Mutating a minibinder against a mycobacterial Knr4/Smi1-like protein

A tryptophan on a target helix is the landmark of this site. Beside it lie a phenylalanine, a glutamate and an arginine, and the surface continues past a leucine to two tyrosines and a histidine on nearby strands and loops. The target is a Knr4/Smi1-like domain-containing protein from Mycobacteriaceae, and the sequence used may be just one domain of it.

Target sequence: MDAVGSEAAARLAGLGTVAIGRGLTDDEFVRIEHEFGFEFADDHRAFLAAGLPVGGTWPNWRDDARRTLATRLRLPVDGILFAVEWRQFWHDAWGPRPARMKDALRSASYQLARVPQMVPVYSHHYLPAGRGACGHPVLSIYQADIEPAGADLLDYVDRQFAPGPTPRRSAAPTVEFWSDLSVPTGRPRA

Starting minibinder, 63 residues: DDELLKAIKFLALFIEFADGKEYTVEIDDHTVHAWRDDDGNVHLEVRDDDGNIILKITIVKEQ

Computed backbone of the complex, before any changes:
């Protein structure tokens, strides 16, 4: 059991402000991971095994419709594609932007098929998928507006849900592609 | 108009899952302002070049 995930779950429960159901069982994890084609990071899995937060914009991995969960899993990529179409977004690593919008969207879609799967924690805040992964930052992903929401899952729970100021944490490991798009608070408007 | 409506539908979907977010984007010389209220309903207002609201949409969240 991952200590970061377990501590984050205990911290959230101790605040008493979020409705928390029984944690996901091993069989439920197998079903979810098979159905959606990803594996939870170890800390995220431990968090959900300790208790399942419900209500608001918490993903309900037990009771939400398959279509709703699939939509949330696609939103990080679909948000980038929206930004390509409507916000003049183009990632420097993708080479020259094609002149025609159809070609730009097709090229961006090809590139985005290869990025790490981001898995919703709460709202528009995500952890990367991958068995064995632990300690990655929780990223706020809002179309192409990406920034750290917590240095790890425990820090995220404190920053997002606990009252009062949260001490700064050391830099966390990066997330391929997604962290490359992350900019400091107050980035210039485009 | 059909492209504007498609963009508005996607924006509404994205806002549905983003707690506390508010978004303003320009689409075809229109300004689209979208937000989610405390009840989970999504609101979109489309304004023309003069700032007049030409379309208001409210999507009621079913829970």
């Amino acid at each position: 059991m991952d200590a970061v995930g377990s501590e984050a779950a205990a911290r959230l429960a101790g605040l008493g402000t979020v409705a928390i159901g029984r944690g996901l069982t091993d069989d439920e994890f197998v079903r979810i991971e098979h159905e959606f084609g990803f594996e939870f990071a170890d800390d995220h899995r431990a968090f959900l095994a300790a208790g399942l937060p419900v209500g608001g914009t918490w993903p309900n991995w037990r009771d939400d419709a398959r279509r709703t969960l699939a939509t949330r899993l696609r939103l990080p990529v679909d948000g980038i594609l929206f930004a390509v179409e409507w916000r003049q977004f183009w990632h420097d690593a993708w080479g020259p932007r094609p002149a025609r919008m159809k070609d730009a969207l097709r090229s961006a879609s090809y590139q985005l098929a290869r990025v790490p799967q981001m898995v919703p924690v709460y709202s528009h805040h995500y952890l990367p998928a991958g068995r064995g992964a632990c300690g990655h930052p929780v990223l706020s992903i809002y179309q192409a507006d990406i920034e750290p929401a917590g240095a790890d899952l425990l820090d995220y729970v404190d920053r997002q849900f606990a009252p009062g100021p949260t001490p700064r944490r050391s830099a966390a490991p990066t997330v391929e592609f997604w962290s490359d798009l992350s900019v400091p608070t107050g980035r210039p408007r485009a | 108009d059909d492209e504007l409506l498609k963009a508005i539908k996607f924006l509404a979907l994205f806002i549905e899952f983003a707690d506390g977010k508010e978004y303003t984007v320009e689409i075809d010389d229109h300004t689209v302002h979208a937000w989610r209220d405390d009840d989970g309903n999504v609101h979109l207002e489309v304004r023309d070049d003069d700032g007049n609201i030409i379309l208001k949409i409210t999507i009621v969240k079913e829970q």

Nothing here has been measured: every structure and outcome is a computational prediction.

The starting binder lays its first helix across the site. Its Glu3 and Ala7 rest on target Trp86, its Phe10 and Leu11 on target Phe82, and its Phe14 and Phe17 on target Leu75. The following loop places Asp19 against target Tyr122, and the first strand offers Tyr23 to target Arg87, Tyr142 and Gln143. Each step mutates the current lead, the best design so far, and is judged against it.

Step 1. Binder Ile15 to Met, in the first helix, is predicted to be tolerated, with no real change. The isoleucine only grazes target Tyr142, and the methionine finds no lasting partner, so the position looks peripheral. Contacts appear elsewhere, including a salt bridge from binder Lys6 to target Glu85, but bring no net benefit. The starting design remains the current lead.

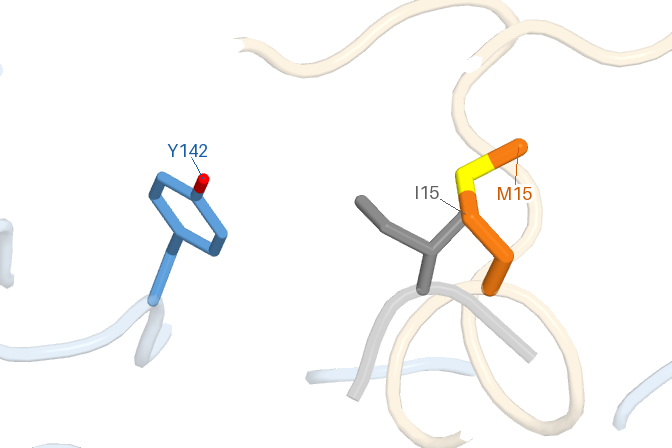
Binder Ile15 to Met beside target Tyr142, with the old side chain gray, the new one orange and target residues blue. The close-ups each come from a single predicted structure, whose polar contacts are dashed; some don't hold up in repeat predictions, and the text doesn't count them.

Step 2. Binder Phe17 to Lys, at the end of that helix, is inferior by the score and is dropped. The ring lies against target Thr68, Arg72 and Leu75, whereas the lysine variant cannot be placed reliably on the target. Losing a broad nonpolar surface probably hurts, as may bringing a positive charge toward Arg72.

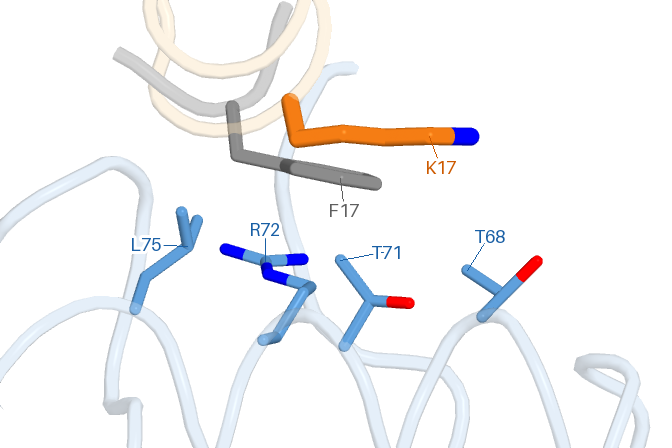
Binder Phe17 to Lys, with target Thr68, Thr71, Arg72 and Leu75.

Step 3. Binder Lys6 to Arg, Asp19 to Glu and Tyr23 to Arg are together predicted to be advantageous. On the helix, Arg6 forms a salt bridge with target Glu85, where the lysine has no steady partner. In the loop, Glu19 keeps the hydrogen bonds to target Tyr122 and, through backbone, to Ser123, and now also packs against Ser123. On the strand, Arg23 retains contact with target Tyr142 and Gln143 and pairs with target Asp145, but trades the tyrosine's hydrogen bond to target Arg87 for a close approach of like charges. Binder Thr24 gains a backbone hydrogen bond to that arginine, and binder Val25 reaches target Phe82. No single mutation can take the credit, and all three pass into the current lead.

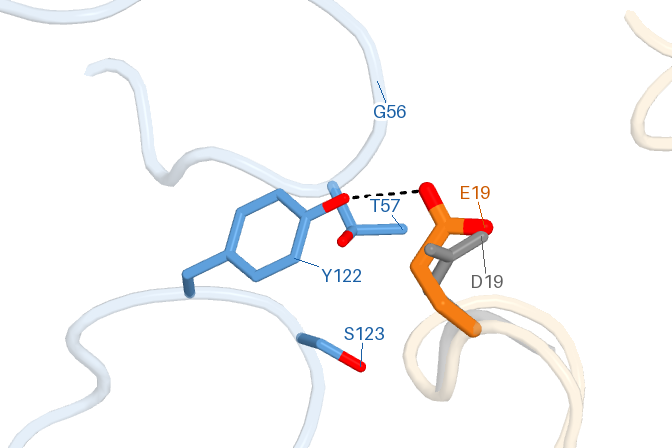
Binder Asp19 to Glu, with target Gly56, Thr57, Tyr122 and Ser123.

Step 4. Binder Asp2 to Glu, at the start of the helix, leaves the score about level and is not kept. Neither acid holds a contact with the target, and the charge is the same. The nearby packing merely rearranges, with binder Phe14 gaining target Phe82 while binder Phe10 loses target Asp78 and Gly79.

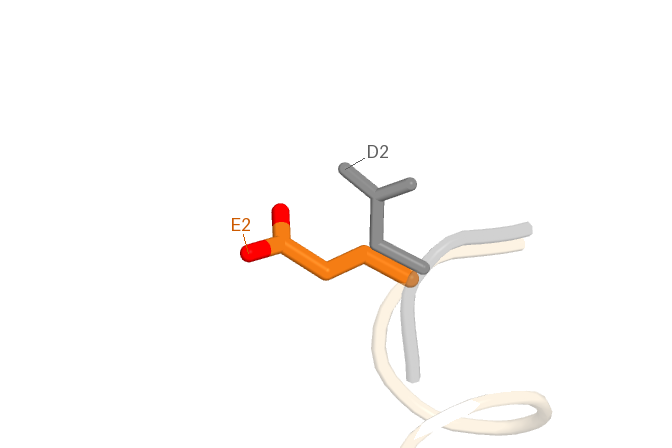
Binder Asp2 to Glu, with no target residue near enough to draw.

Step 5. Binder Phe17 to Leu is predicted to be damaging. Leucine still meets target Arg72 and Leu75, but it touches Thr71 in place of Thr68, and the main-chain hydrogen bond to target His124 is gone. The adjoining loop loosens too, as binder Ala18 leaves target Tyr142 and binder Lys21 leaves His124. Taken with the lysine result, this suggests that the ring's size and flat shape matter as well as its nonpolar character. Phe17 stays.

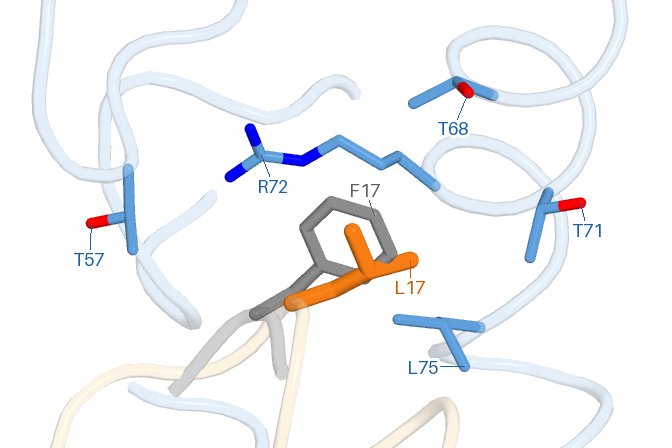
Binder Phe17 to Leu, with target Thr57, Thr68, Thr71, Arg72 and Leu75.

Step 6. Combining binder Glu3 to Trp, Glu19 to Leu and Glu22 to Trp gives a design far inferior by the score. In the current lead, Glu3 rests on target Trp86, Glu19 hydrogen-bonds to target Tyr122, and the loop residue Glu22 only brushes target Tyr142. The variant has no dependable binding geometry and is discarded. Leucine cannot make side-chain hydrogen bonds, which is one plausible cause, but the three effects cannot be separated.

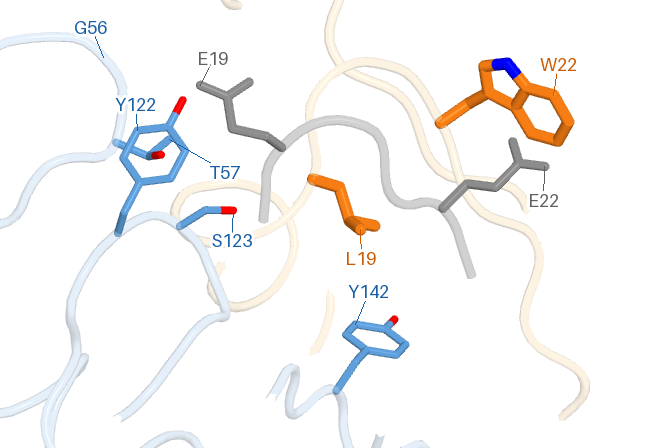
Binder Glu19 to Leu and Glu22 to Trp, with target Thr57, Tyr122, Ser123 and Tyr142.

Step 7. On its own, binder Glu3 to Phe is predicted to be damaging. Both side chains lie against target Trp86, but with the ring the binder shifts. Binder Phe10 picks up target Tyr142 and Gln143, and binder Ala7 picks up target Phe82, while binder Leu11 loses Phe82 and binder Phe14 loses target Leu75 and Gln143. Pairing aromatic rings at this end seems to draw the helix out of a better seat, so Glu3 is retained.

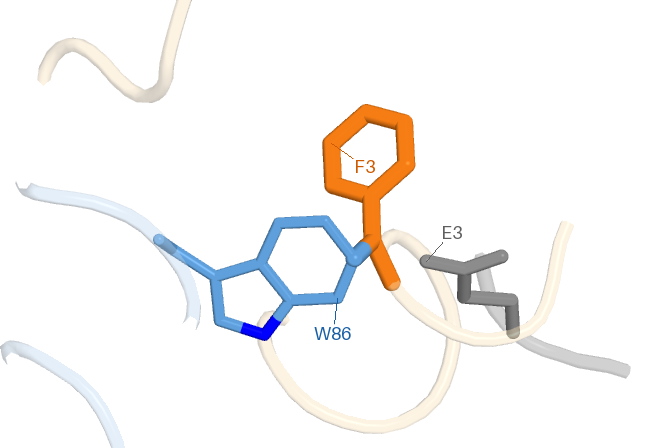
Binder Glu3 to Phe beside target Trp86.

Step 8. Binder Phe10 to Lys, Glu19 to Leu and Glu22 to Leu are jointly predicted to be severely damaging. No trustworthy complex emerges, and the current lead stands. Phe10 normally covers target Asp78, Gly79 and Phe82, where the glycine's lack of a side chain presumably leaves room for a ring. That packing and the polar side chain of Glu19 are removed together, so either loss could be responsible, and the change at position 22 may contribute.

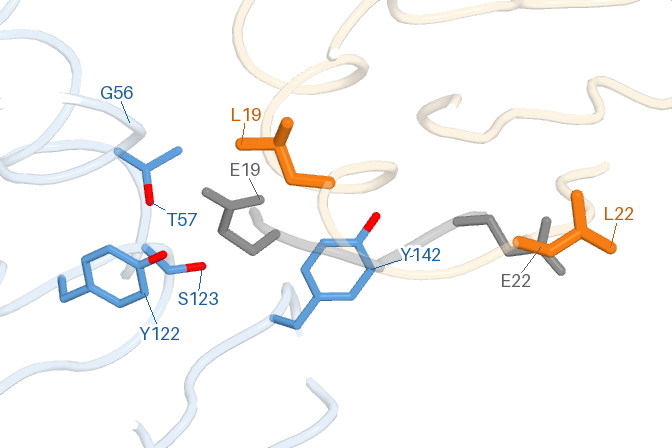
Binder Glu19 to Leu and Glu22 to Leu, laid onto the earlier design's pose, with target Thr57, Tyr122, Ser123 and Tyr142.

Step 9. Binder Ala7 to Val, in the helix, is superior by the score. Alanine scarcely reaches target Phe82 and Trp86, whereas valine sits properly against the tryptophan. Farther along, binder Leu13 gains contact with target Thr71. The two extra methyl groups appear to fill a small gap beside the indole ring, and Val7 joins the current lead.

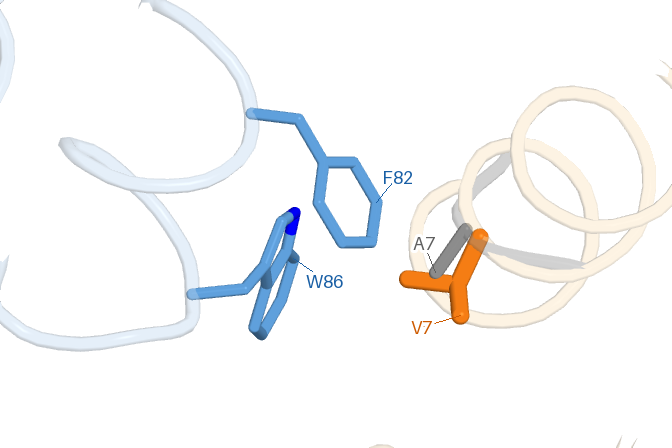
Binder Ala7 to Val, with target Phe82 and Trp86.

Step 10. With binder Val7 to Phe, Leu11 to Ile and Ala18 to Thr, the design is far inferior by the score and is set aside. All three original residues pack against the target: Val7 on Trp86, Leu11 on Phe82, and Ala18, in the loop, on His124 and Tyr142. The variant's placement is uncertain. Extra bulk or branching near the backbone may crowd these spots, though no one mutation can be blamed.

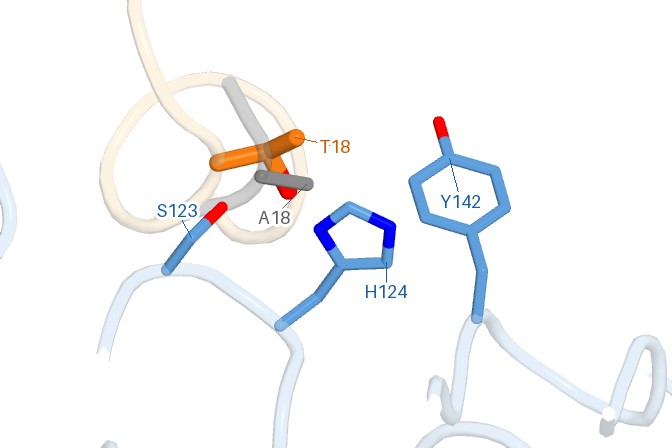
Binder Ala18 to Thr, with target Ser123, His124 and Tyr142.

Step 11. Binder Arg6 to Ser, Leu11 to Gln and Phe14 to Leu, all in the helix, are predicted to be highly damaging as a set. Serine cannot form the salt bridge to target Glu85, and glutamine puts a polar group where leucine meets target Phe82. The new leucine replaces a ring nestled among target Leu75, Asp78, Gly79, Phe82, Tyr142 and Gln143. Any of these could explain why the variant finds no convincing seat, and none is carried forward.

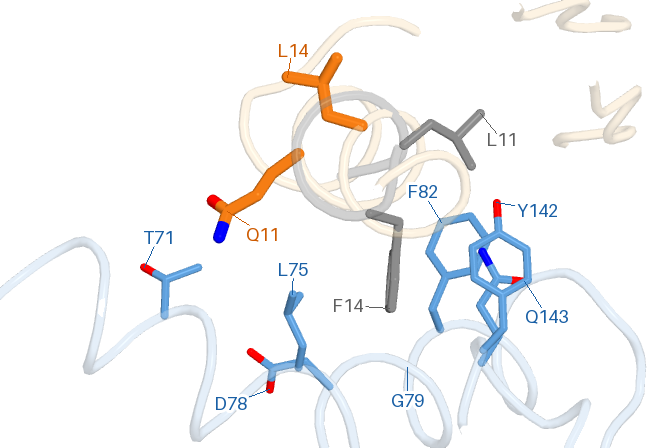
Binder Phe14 to Leu and Leu11 to Gln, laid onto the earlier design's pose, with target residues including Leu75, Phe82, Tyr142 and Gln143.

Step 12. Binder Arg23 to Glu, on the first strand, is predicted to be strongly advantageous. The arginine pairs with target Asp145 but sits against the equally positive target Arg87. Glutamate gives up Asp145, forms a salt bridge with Arg87, and hydrogen-bonds to target Tyr142 and Gln143 while still lying against the tyrosine. Turning a repulsion into an attraction is the likely source of the gain. Glu23 enters the current lead.

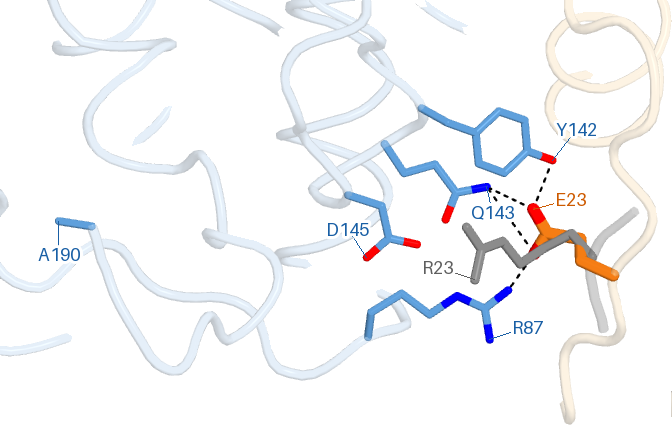
Binder Arg23 to Glu, with target Arg87, Tyr142, Gln143 and Asp145.

Step 13. The trio of binder Glu3 to Trp, Lys21 to Leu and Thr24 to Asp is far inferior by the score and is rejected. Trp3 still touches target Trp86. In the loop, Leu21 keeps target Tyr142 but loses His124, and on the strand Asp24 loses the backbone hydrogen bond to target Arg87. Binder Glu23 and Val25 also let go of target Gln143 and Phe82, respectively. The strand appears to loosen, although which mutation drives this is unresolved.

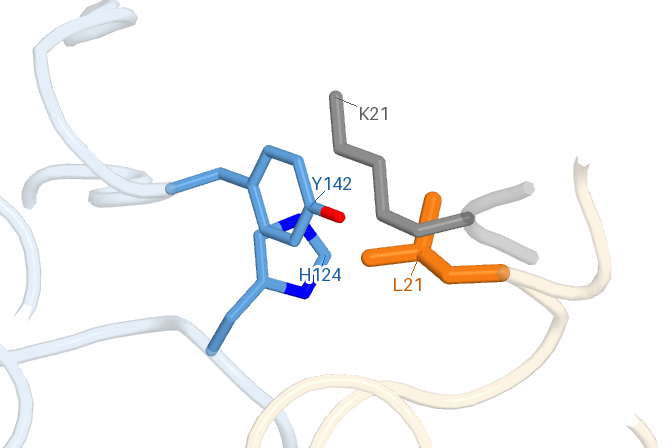
Binder Lys21 to Leu, with target His124 and Tyr142.

Step 14. Binder Thr24 to Ser is predicted to be tolerated, without a clear gain. Both residues make the backbone hydrogen bond to target Arg87, so the threonine's methyl group seems dispensable. The current lead keeps Thr24.

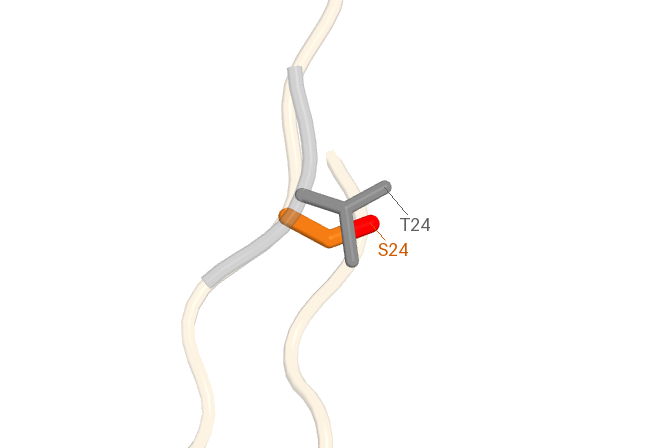
Binder Thr24 to Ser, with no target residue close enough to be shown.

Step 15. Returning binder Glu19 to Asp is about neutral by the score. The shorter acid no longer packs against target Tyr122, but it preserves the hydrogen bonds to target Thr57, Tyr122 and Ser123. Either carboxylate apparently serves, which hints that this position contributes little to the gain in step 3. Glu19 remains.

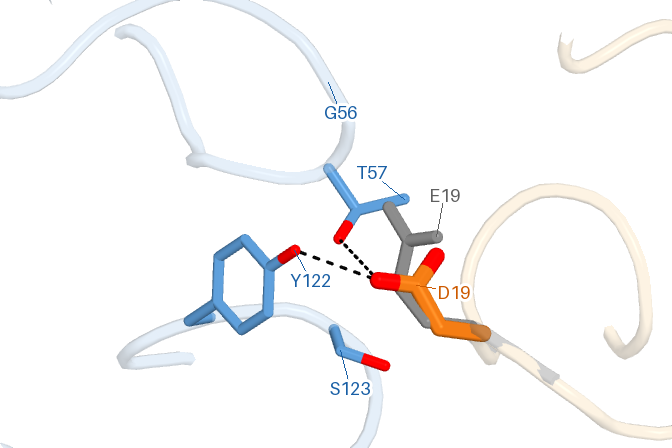
Binder Glu19 to Asp, with target Gly56, Thr57, Tyr122 and Ser123.

The best design overall comes from step 12. It is far superior to the start by the score, and its interface is predicted with confidence. Its net mutations are Lys6 to Arg, Ala7 to Val, Asp19 to Glu and Tyr23 to Glu.

Final sequence: DDELLRVIKFLALFIEFAEGKEETVEIDDHTVHAWRDDDGNVHLEVRDDDGNIILKITIVKEQ

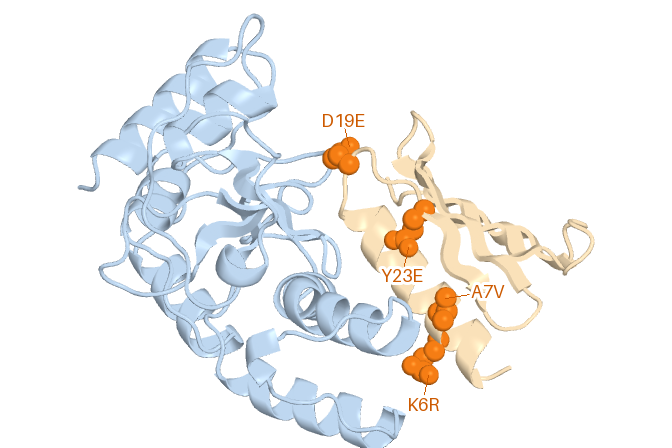
The whole final complex, with the target pale blue, the binder pale orange and the side chains that differ from the start as orange spheres.

The predictions favor a binder helix with a well-fitted nonpolar face: Val7 against target Trp86 and Phe82, Phe10 and Leu11 against target Phe82, Phe14 reaching from target Leu75 to Tyr142, and Phe17 against target Thr68, Arg72 and Leu75. Single mutations support valine at position 7 and phenylalanine at 17, while the case for the others rests on contacts and combined mutations.

Around that face they favor complementary polar groups, most clearly a glutamate at binder position 23 facing target Arg87, Tyr142 and Gln143. Either acid at binder position 19 suits target Thr57 and Tyr122, and threonine or serine at 24 preserves the backbone bond to target Arg87. Binder Arg6 pairs with target Glu85, though its benefit is never isolated.

They disfavor a positive charge next to target Arg87, lysine or leucine at binder position 17, and an aromatic ring at binder position 3. Less certainly, they also argue against replacing the binder's central phenylalanines, crowding its positions 7 and 18, or making its charged loop residues nonpolar.